Researcher: The target is an archaeal ArnR1-like winged helix-turn-helix domain-containing protein: MRRGRRSKLEIYASILEAIKRERKCRVTRILLYANLSYDRLIKYLTDLEKAGLIEKEKHNRGVYYRVTAKGDEFLKEYQRIVKFIESFGLRL

The starting nanobody, numbered sequentially, is: EVQLVESGGGLVQAGGSLRLSCAASGSLSRFFDLGWYRQAPGKQRVVVASISSGEPPLYSNSVKGRFTISRDNAKNTVYLQMNSLKPEDTAVYYCWLLDLDLKAYWGQGTQVTVSS

Co-folded model of the target and the binder:
Amino acid sequence: MRRGRRSKLEIYASILEAIKRERKCRVTRILLYANLSYDRLIKYLTDLEKAGLIEKEKHNRGVYYRVTAKGDEFLKEYQRIVKFIESFGLRL
Amino acid sequence: EVQLVESGGGLVQAGGSLRLSCAASGSLSRFFDLGWYRQAPGKQRVVVASISSGEPPLYSNSVKGRFTISRDNAKNTVYLQMNSLKPEDTAVYYCWLLDLDLKAYWGQGTQVTVSS
Repeated sequence: MRRGRRSKLEIYASILEAIKRERKCRVTRILLYANLSYDRLIKYLTDLEKAGLIEKEKHNRGVYYRVTAKGDEFLKEYQRIVKFIESFGLRL
Repeated sequence: EVQLVESGGGLVQAGGSLRLSCAASGSLSRFFDLGWYRQAPGKQRVVVASISSGEPPLYSNSVKGRFTISRDNAKNTVYLQMNSLKPEDTAVYYCWLLDLDLKAYWGQGTQVTVSS
């Protein structure tokens, strides 16, 4: 069992939220918003890509990410769970 | 494999300026994102500035308006012009390059110390 300041679920949601701020989001901009080390961010991005929640778009000028329809649904369900928990006066 | 050598660090009084350079052993054209990180004693390494072809540079809020990142492709060099330096800017500054496979390349770092 891992005990840290943020759960993996919170980190996934924060990365998805960071990517959604822009139509296409560059890795360095995700780093600025998500407050993670580069190595940790790449591991989480790989997880999210394998799960189909984000897509990597590789161009001759860069690598960008965008949130998929499944990623949007994931965020929506996460936000519903947060609101549900808070309705009992609890916190995630 | 590309090698990065930072230079230009040193001791400077608050309000002063320094220009950091990062010389790459090969062409910068294969990298899509070039930047600078810094790490203060006991703190995490944080992004300071980055530059990509065809887009405006990115700056952390703490340095925006004071620092300017630039590149010289002919010299395979990335620069960080640091103006209006504050004691809070004291850190080891690292150059980094990112290729299209998301592999990052780091320099050894250069110390910047800003005295009050």

Modeller: All structures and binding effects here are computed predictions, not experimental findings.

Researcher: The first variant changes the binder's Asp33 to Glu in CDR1. Asp33 hydrogen-bonds to target Thr28. What happens?

Modeller: Predicted binding is about level, so the starting design remains the incumbent. Glu33 keeps that bond and reaches target Arg26 for a salt bridge, but binder Val47 loses target Leu31, perhaps offsetting it.

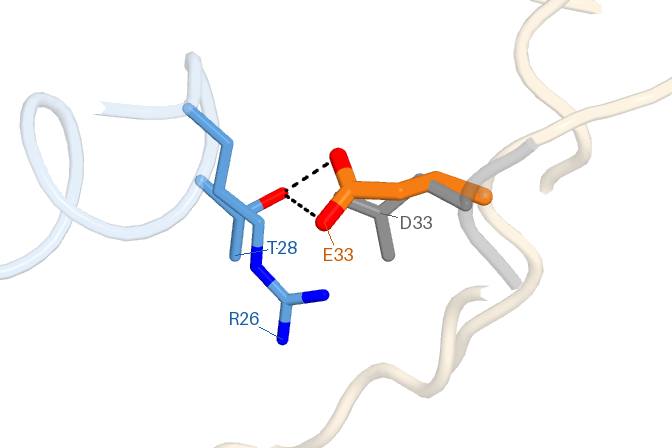
Asp33 to Glu near Arg26 and Thr28, with the old side chain gray, the new one orange and target residues blue. These views use one predicted model apiece and draw its polar contacts as dashes; only those that persist from model to model count as bonds in the text.

Researcher: What about Phe32 to Gln, Glu55 to Tyr and Leu100 to Arg together? Phe32 rests on target Gly62 and Val63, CDR2's Glu55 bonds to Arg26 and Tyr64, and CDR3's Leu100 touches Gly62.

Modeller: That is a poorer predicted binder, and it is dropped. Gln32 and Arg100 hydrogen-bond to the target backbone, while Tyr55 lies against Arg26 without a salt bridge. Losing that charge pair and two hydrophobic side chains may cost more than the new bonds return.

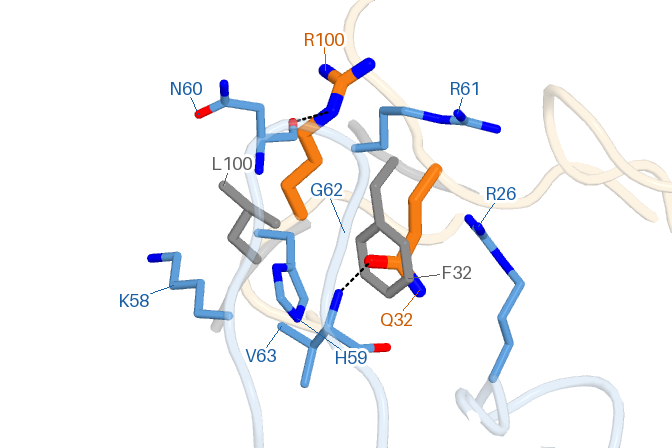
Leu100 to Arg and Phe32 to Gln, with target Arg26 and Lys58 through Val63.

Researcher: And Ser50 to Asp, in CDR2? The serine only grazes target Thr28.

Modeller: It is predicted to be harmless, but the incumbent stays. Asp50 hydrogen-bonds to Thr28 and pairs with target Arg26, while binder Glu55 loses its bridge to that arginine. One acid seems simply to substitute for another.

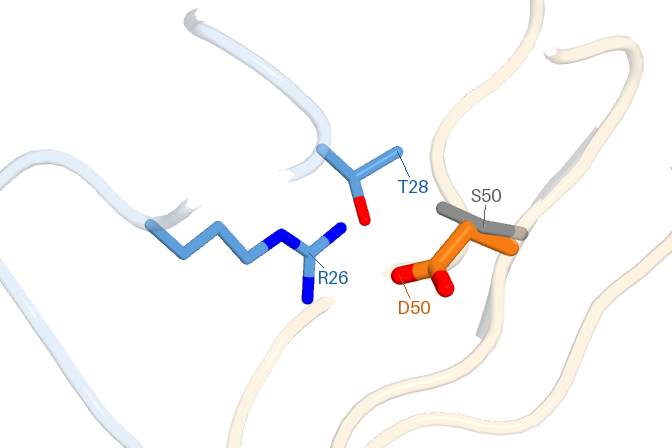
Ser50 to Asp, with target Arg26 and Thr28.

Researcher: CDR3's Lys103 just brushes target Tyr38. What does Lys103 to Val do?

Modeller: The prediction hardly moves, and lysine stays. Valine is equally peripheral, so the chemistry here probably matters little.

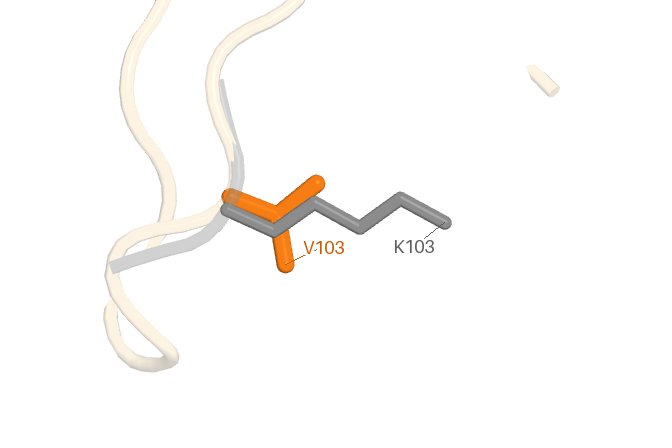
Lys103 to Val, with no target residue close enough to draw.

Researcher: How about Asp33 to Val, at the hydrogen bond to target Thr28?

Modeller: This is expected to enhance affinity, and it becomes the incumbent. Val33 packs against Thr28, binder Phe32 gains target Val27, and binder Tyr37 gains target Tyr38, though contacts with target Leu31 and Leu32 thin out. Valine may be cheaper to bury than a short, charged aspartate.

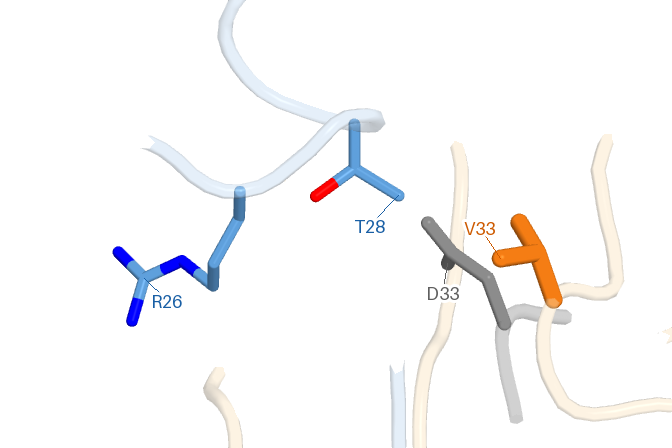
Asp33 to Val, with target Arg26 and Thr28.

Researcher: Next come Val33 to Glu, Glu55 to Tyr and Leu100 to Arg. Val33 touches target Thr28, Glu55 pairs with Arg26, and Leu100 rests on Asn60 and Gly62.

Modeller: The combination is superior by the score, and all three carry forward. The pose shifts. Glu33 hydrogen-bonds to Thr28 and to the backbone of target Val27 and Thr28. Tyr55 lies on Arg26 and bonds to the backbone of target Lys24. Arg100 packs against target Arg61 despite their like charges and makes a backbone bond with Val63. Glutamate's reach may suit the new pose, but this comparison cannot divide the credit.

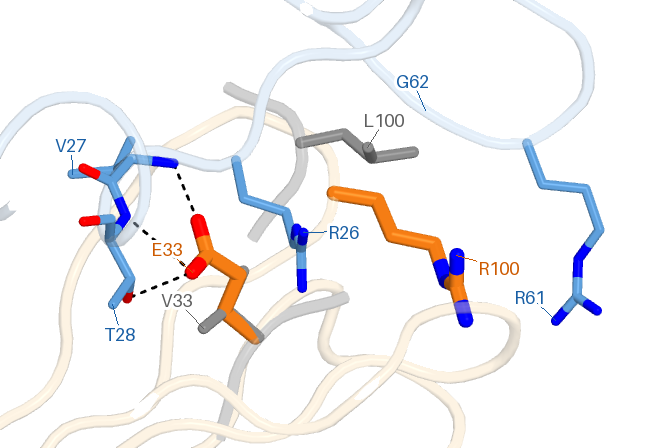
Leu100 to Arg and Val33 to Glu, with the old binder laid onto the new pose, near target Arg26, Val27, Thr28, Arg61 and Gly62.

Researcher: CDR2's Leu58 sits against target Arg26, Thr28, Arg29 and Leu32. What of Leu58 to Glu?

Modeller: It brings a large predicted loss and is rejected. Glu58 forms salt bridges with both arginines but leaves Thr28 and Leu32, and binder Glu33 loses several contacts. This patch appears to need hydrophobic packing more than charge pairing.

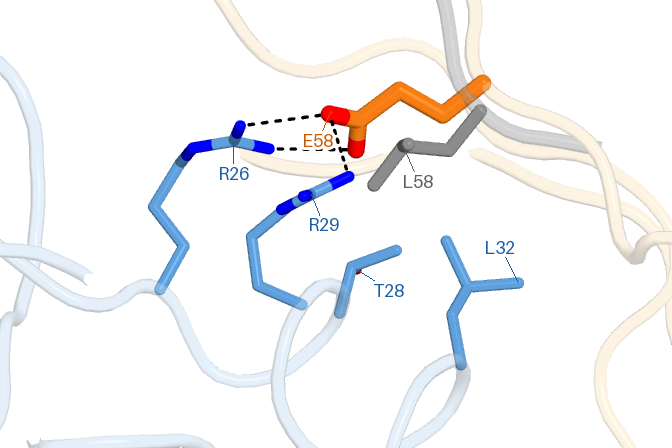
Leu58 to Glu, with target Arg26, Thr28, Arg29 and Leu32.

Researcher: Ser50 now touches and hydrogen-bonds to target Thr28. How does Ser50 to Lys fare?

Modeller: It is far inferior by the score, so serine stays. No reliable pose emerges. A long, positive side chain plausibly crowds Thr28 and repels target Arg26, whereas the small, acidic aspartate was tolerated in the earlier pose.

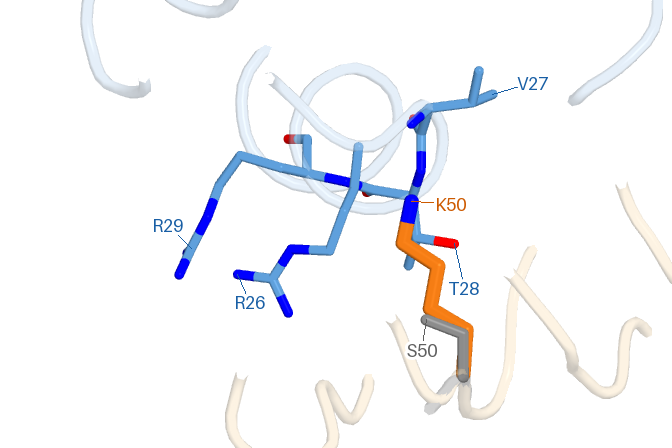
Ser50 to Lys, laid onto the incumbent's pose, with target Arg26 through Arg29.

Researcher: And Phe32 to Gln alone? The ring now leans on target Arg26 and Tyr64.

Modeller: That is a better predicted binder and the new incumbent. Gln32 hydrogen-bonds to the backbone of target Val63, while binder Arg100 trades its bond there for contact with Gly62. An amide may suit this exposed strand backbone better than a ring, which cannot make that bond.

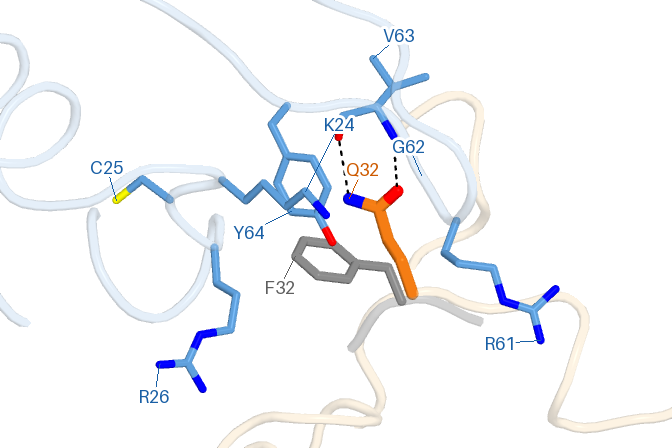
Phe32 to Gln, with target Lys24 through Arg26 and Arg61 through Tyr64.

Researcher: What about Leu58 to Gly, where leucine still meets target Arg26, Thr28, Arg29 and Leu32?

Modeller: This is expected to reduce affinity sharply, and it is discarded. The complex has no dependable pose. Glycine presumably leaves the patch uncovered and may also loosen the binder's backbone.

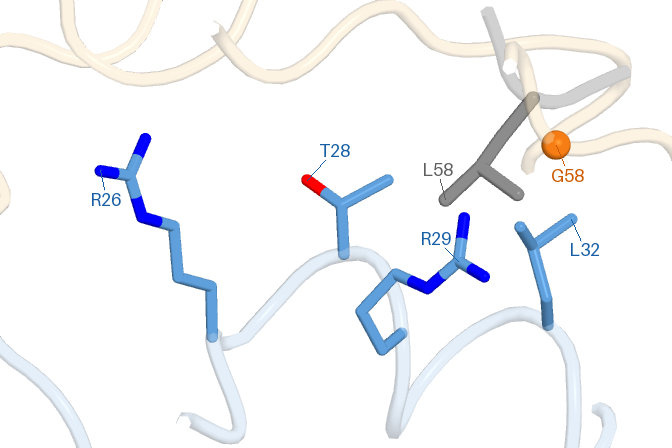
Leu58 to Gly, with target Arg26, Thr28, Arg29 and Leu32.

Researcher: Its neighbour Tyr59 only skims target Leu32. Does Tyr59 to His matter?

Modeller: It is predicted to be harmless, and the incumbent stands. Histidine is just as marginal, suggesting that this side chain contributes little.

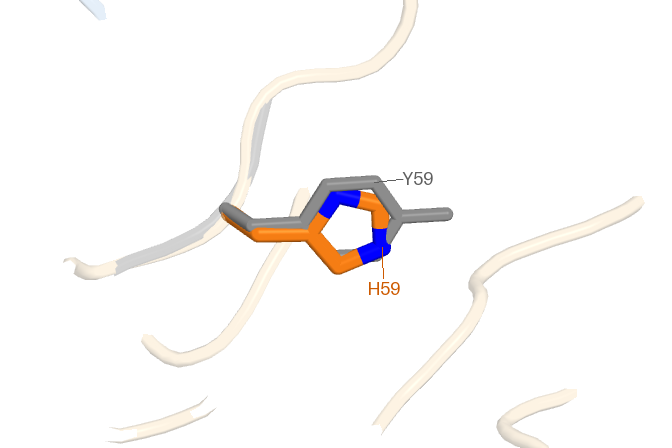
Tyr59 to His, with no target residue near enough to draw.

Researcher: Then take Tyr59 to Phe, Leu98 to Val and Leu102 to Ile. Tyr59 skims target Leu32. In CDR3, Leu98 touches target Val27, and Leu102 meets Lys56, Val63 and Tyr65.

Modeller: Together they make a much poorer predicted binder, and none is kept. Phe59 and Ile102 retain their partners, but Val98 has no lasting contact. Binder framework residues Gln44, Arg45 and Val46 also lose contacts with target Arg40, Tyr38 and Ser37. Valine may be too short, though no replacement is isolated.

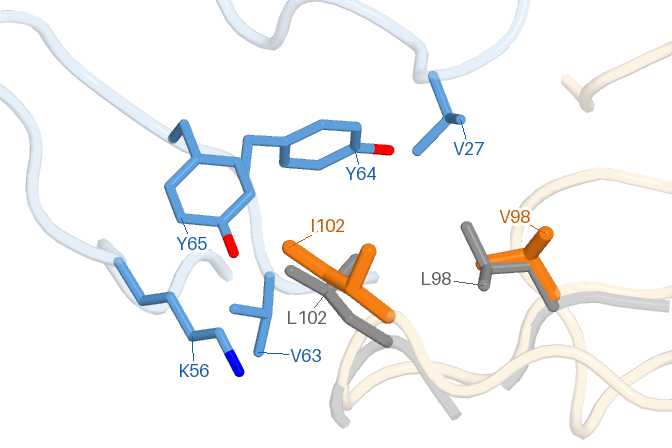
Leu102 to Ile and Leu98 to Val, with target Val27, Lys56 and Val63 through Tyr65.

Researcher: Tyr55 covers target Arg26 and bonds to the Lys24 backbone. What follows from Tyr55 to Val?

Modeller: Predicted affinity is essentially unchanged, and tyrosine stays. Valine still packs on Arg26 but cannot make the hydrogen bond, so that bond and the ring both look dispensable.

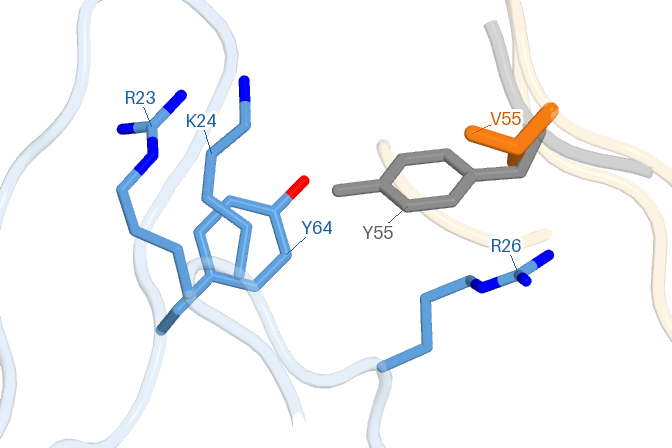
Tyr55 to Val, with target Arg23, Lys24, Arg26 and Tyr64.

Researcher: Now Glu33 to Trp, Tyr55 to Phe and Tyr59 to Phe. Glu33 engages target Arg26 through Thr28, Tyr55 contacts Lys24 and Arg26, and Tyr59 grazes Leu32.

Modeller: The set is predicted to be very harmful and is dropped. No pose is trustworthy. Since positions 55 and 59 tolerate other replacements, the likeliest cause is bulky Trp33 displacing glutamate's hydrogen bonds, although it is not tested alone.

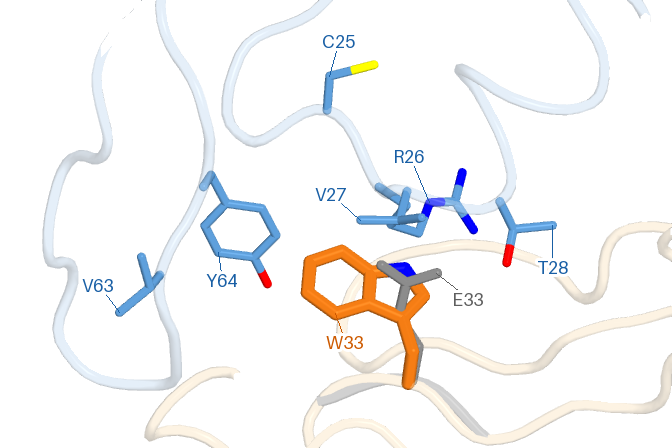
Glu33 to Trp, laid onto the incumbent's pose, with target Cys25 through Thr28, Val63 and Tyr64.

Researcher: And Leu58 to Trp, against target Arg26, Thr28, Arg29 and Leu32?

Modeller: The predicted loss is large, so leucine stays. Trp58 keeps only Leu32, and the binder's framework loses contacts with target Ser37, Tyr38 and Arg40. The ring is probably too big to seat here, so hydrophobicity alone seems insufficient.

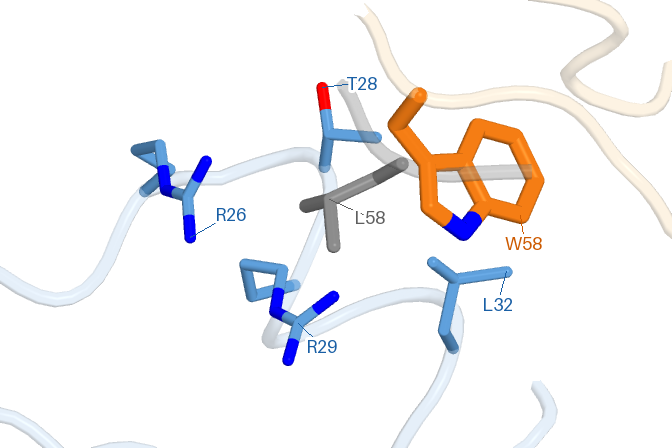
Leu58 to Trp, with target Arg26, Thr28, Arg29 and Leu32.

Researcher: CDR3's Asp101 now hardly reaches target Val63. What about Asp101 to Ser?

Modeller: It is neutral by the score, and the incumbent holds. Serine makes no persistent contact, and there was apparently little to lose.

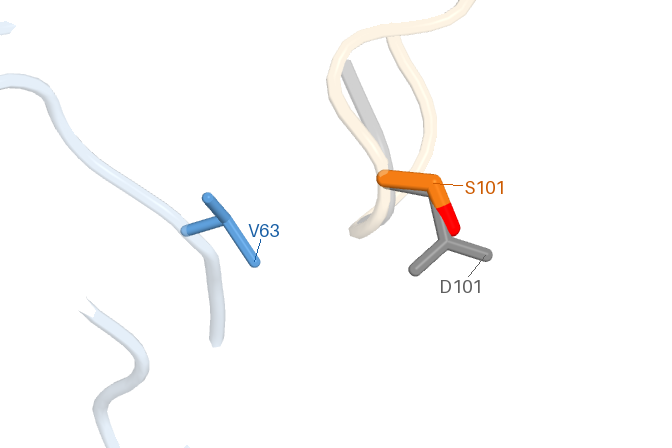
Asp101 to Ser, with target Val63.

Researcher: Which design is best overall?

Modeller: The one carrying Phe32 to Gln, Asp33 to Glu, Glu55 to Tyr and Leu100 to Arg: EVQLVESGGGLVQAGGSLRLSCAASGSLSRFQELGWYRQAPGKQRVVVASISSGYPPLYSNSVKGRFTISRDNAKNTVYLQMNSLKPEDTAVYYCWLLDRDLKAYWGQGTQVTVSS

It is a far better predicted binder than the start, with a confidently modelled interface. Glu33 alone is neutral, and the other three together are a predicted loss, so the replacements appear to depend on one another.

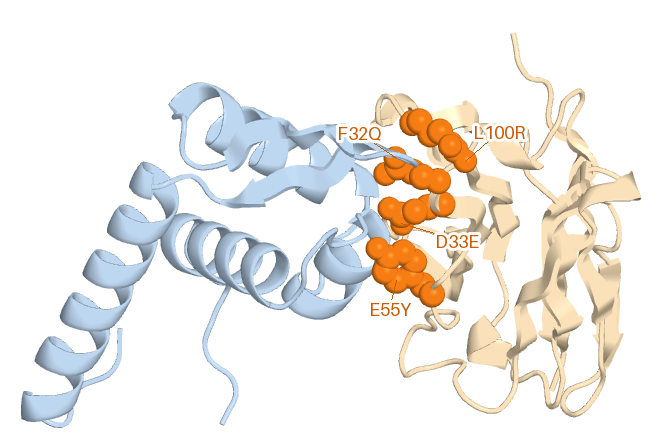
The final complex, with the target pale blue, the binder pale orange and the changed side chains as orange spheres.

Researcher: So what does this target want from a binder?

Modeller: The predictions favor a close fit around target Arg26 through Leu32. On the binder, that means medium-sized, hydrophobic Leu58, a small residue at 50, and Glu33 bonding to the target backbone. Gln32 supplies an amide for target Val63. They also favor keeping Leu98 against target Val27, Leu102 against the target's strands, and the framework around target Tyr38, though these are not tested singly. Binder positions 55, 59, 101 and 103 look tolerant.

They disfavor glutamate, glycine or tryptophan at 58, lysine at 50 and probably bulk at 33. Although this target surface is rich in arginine, new salt bridges bring no predicted gain by themselves and do not make up for lost packing.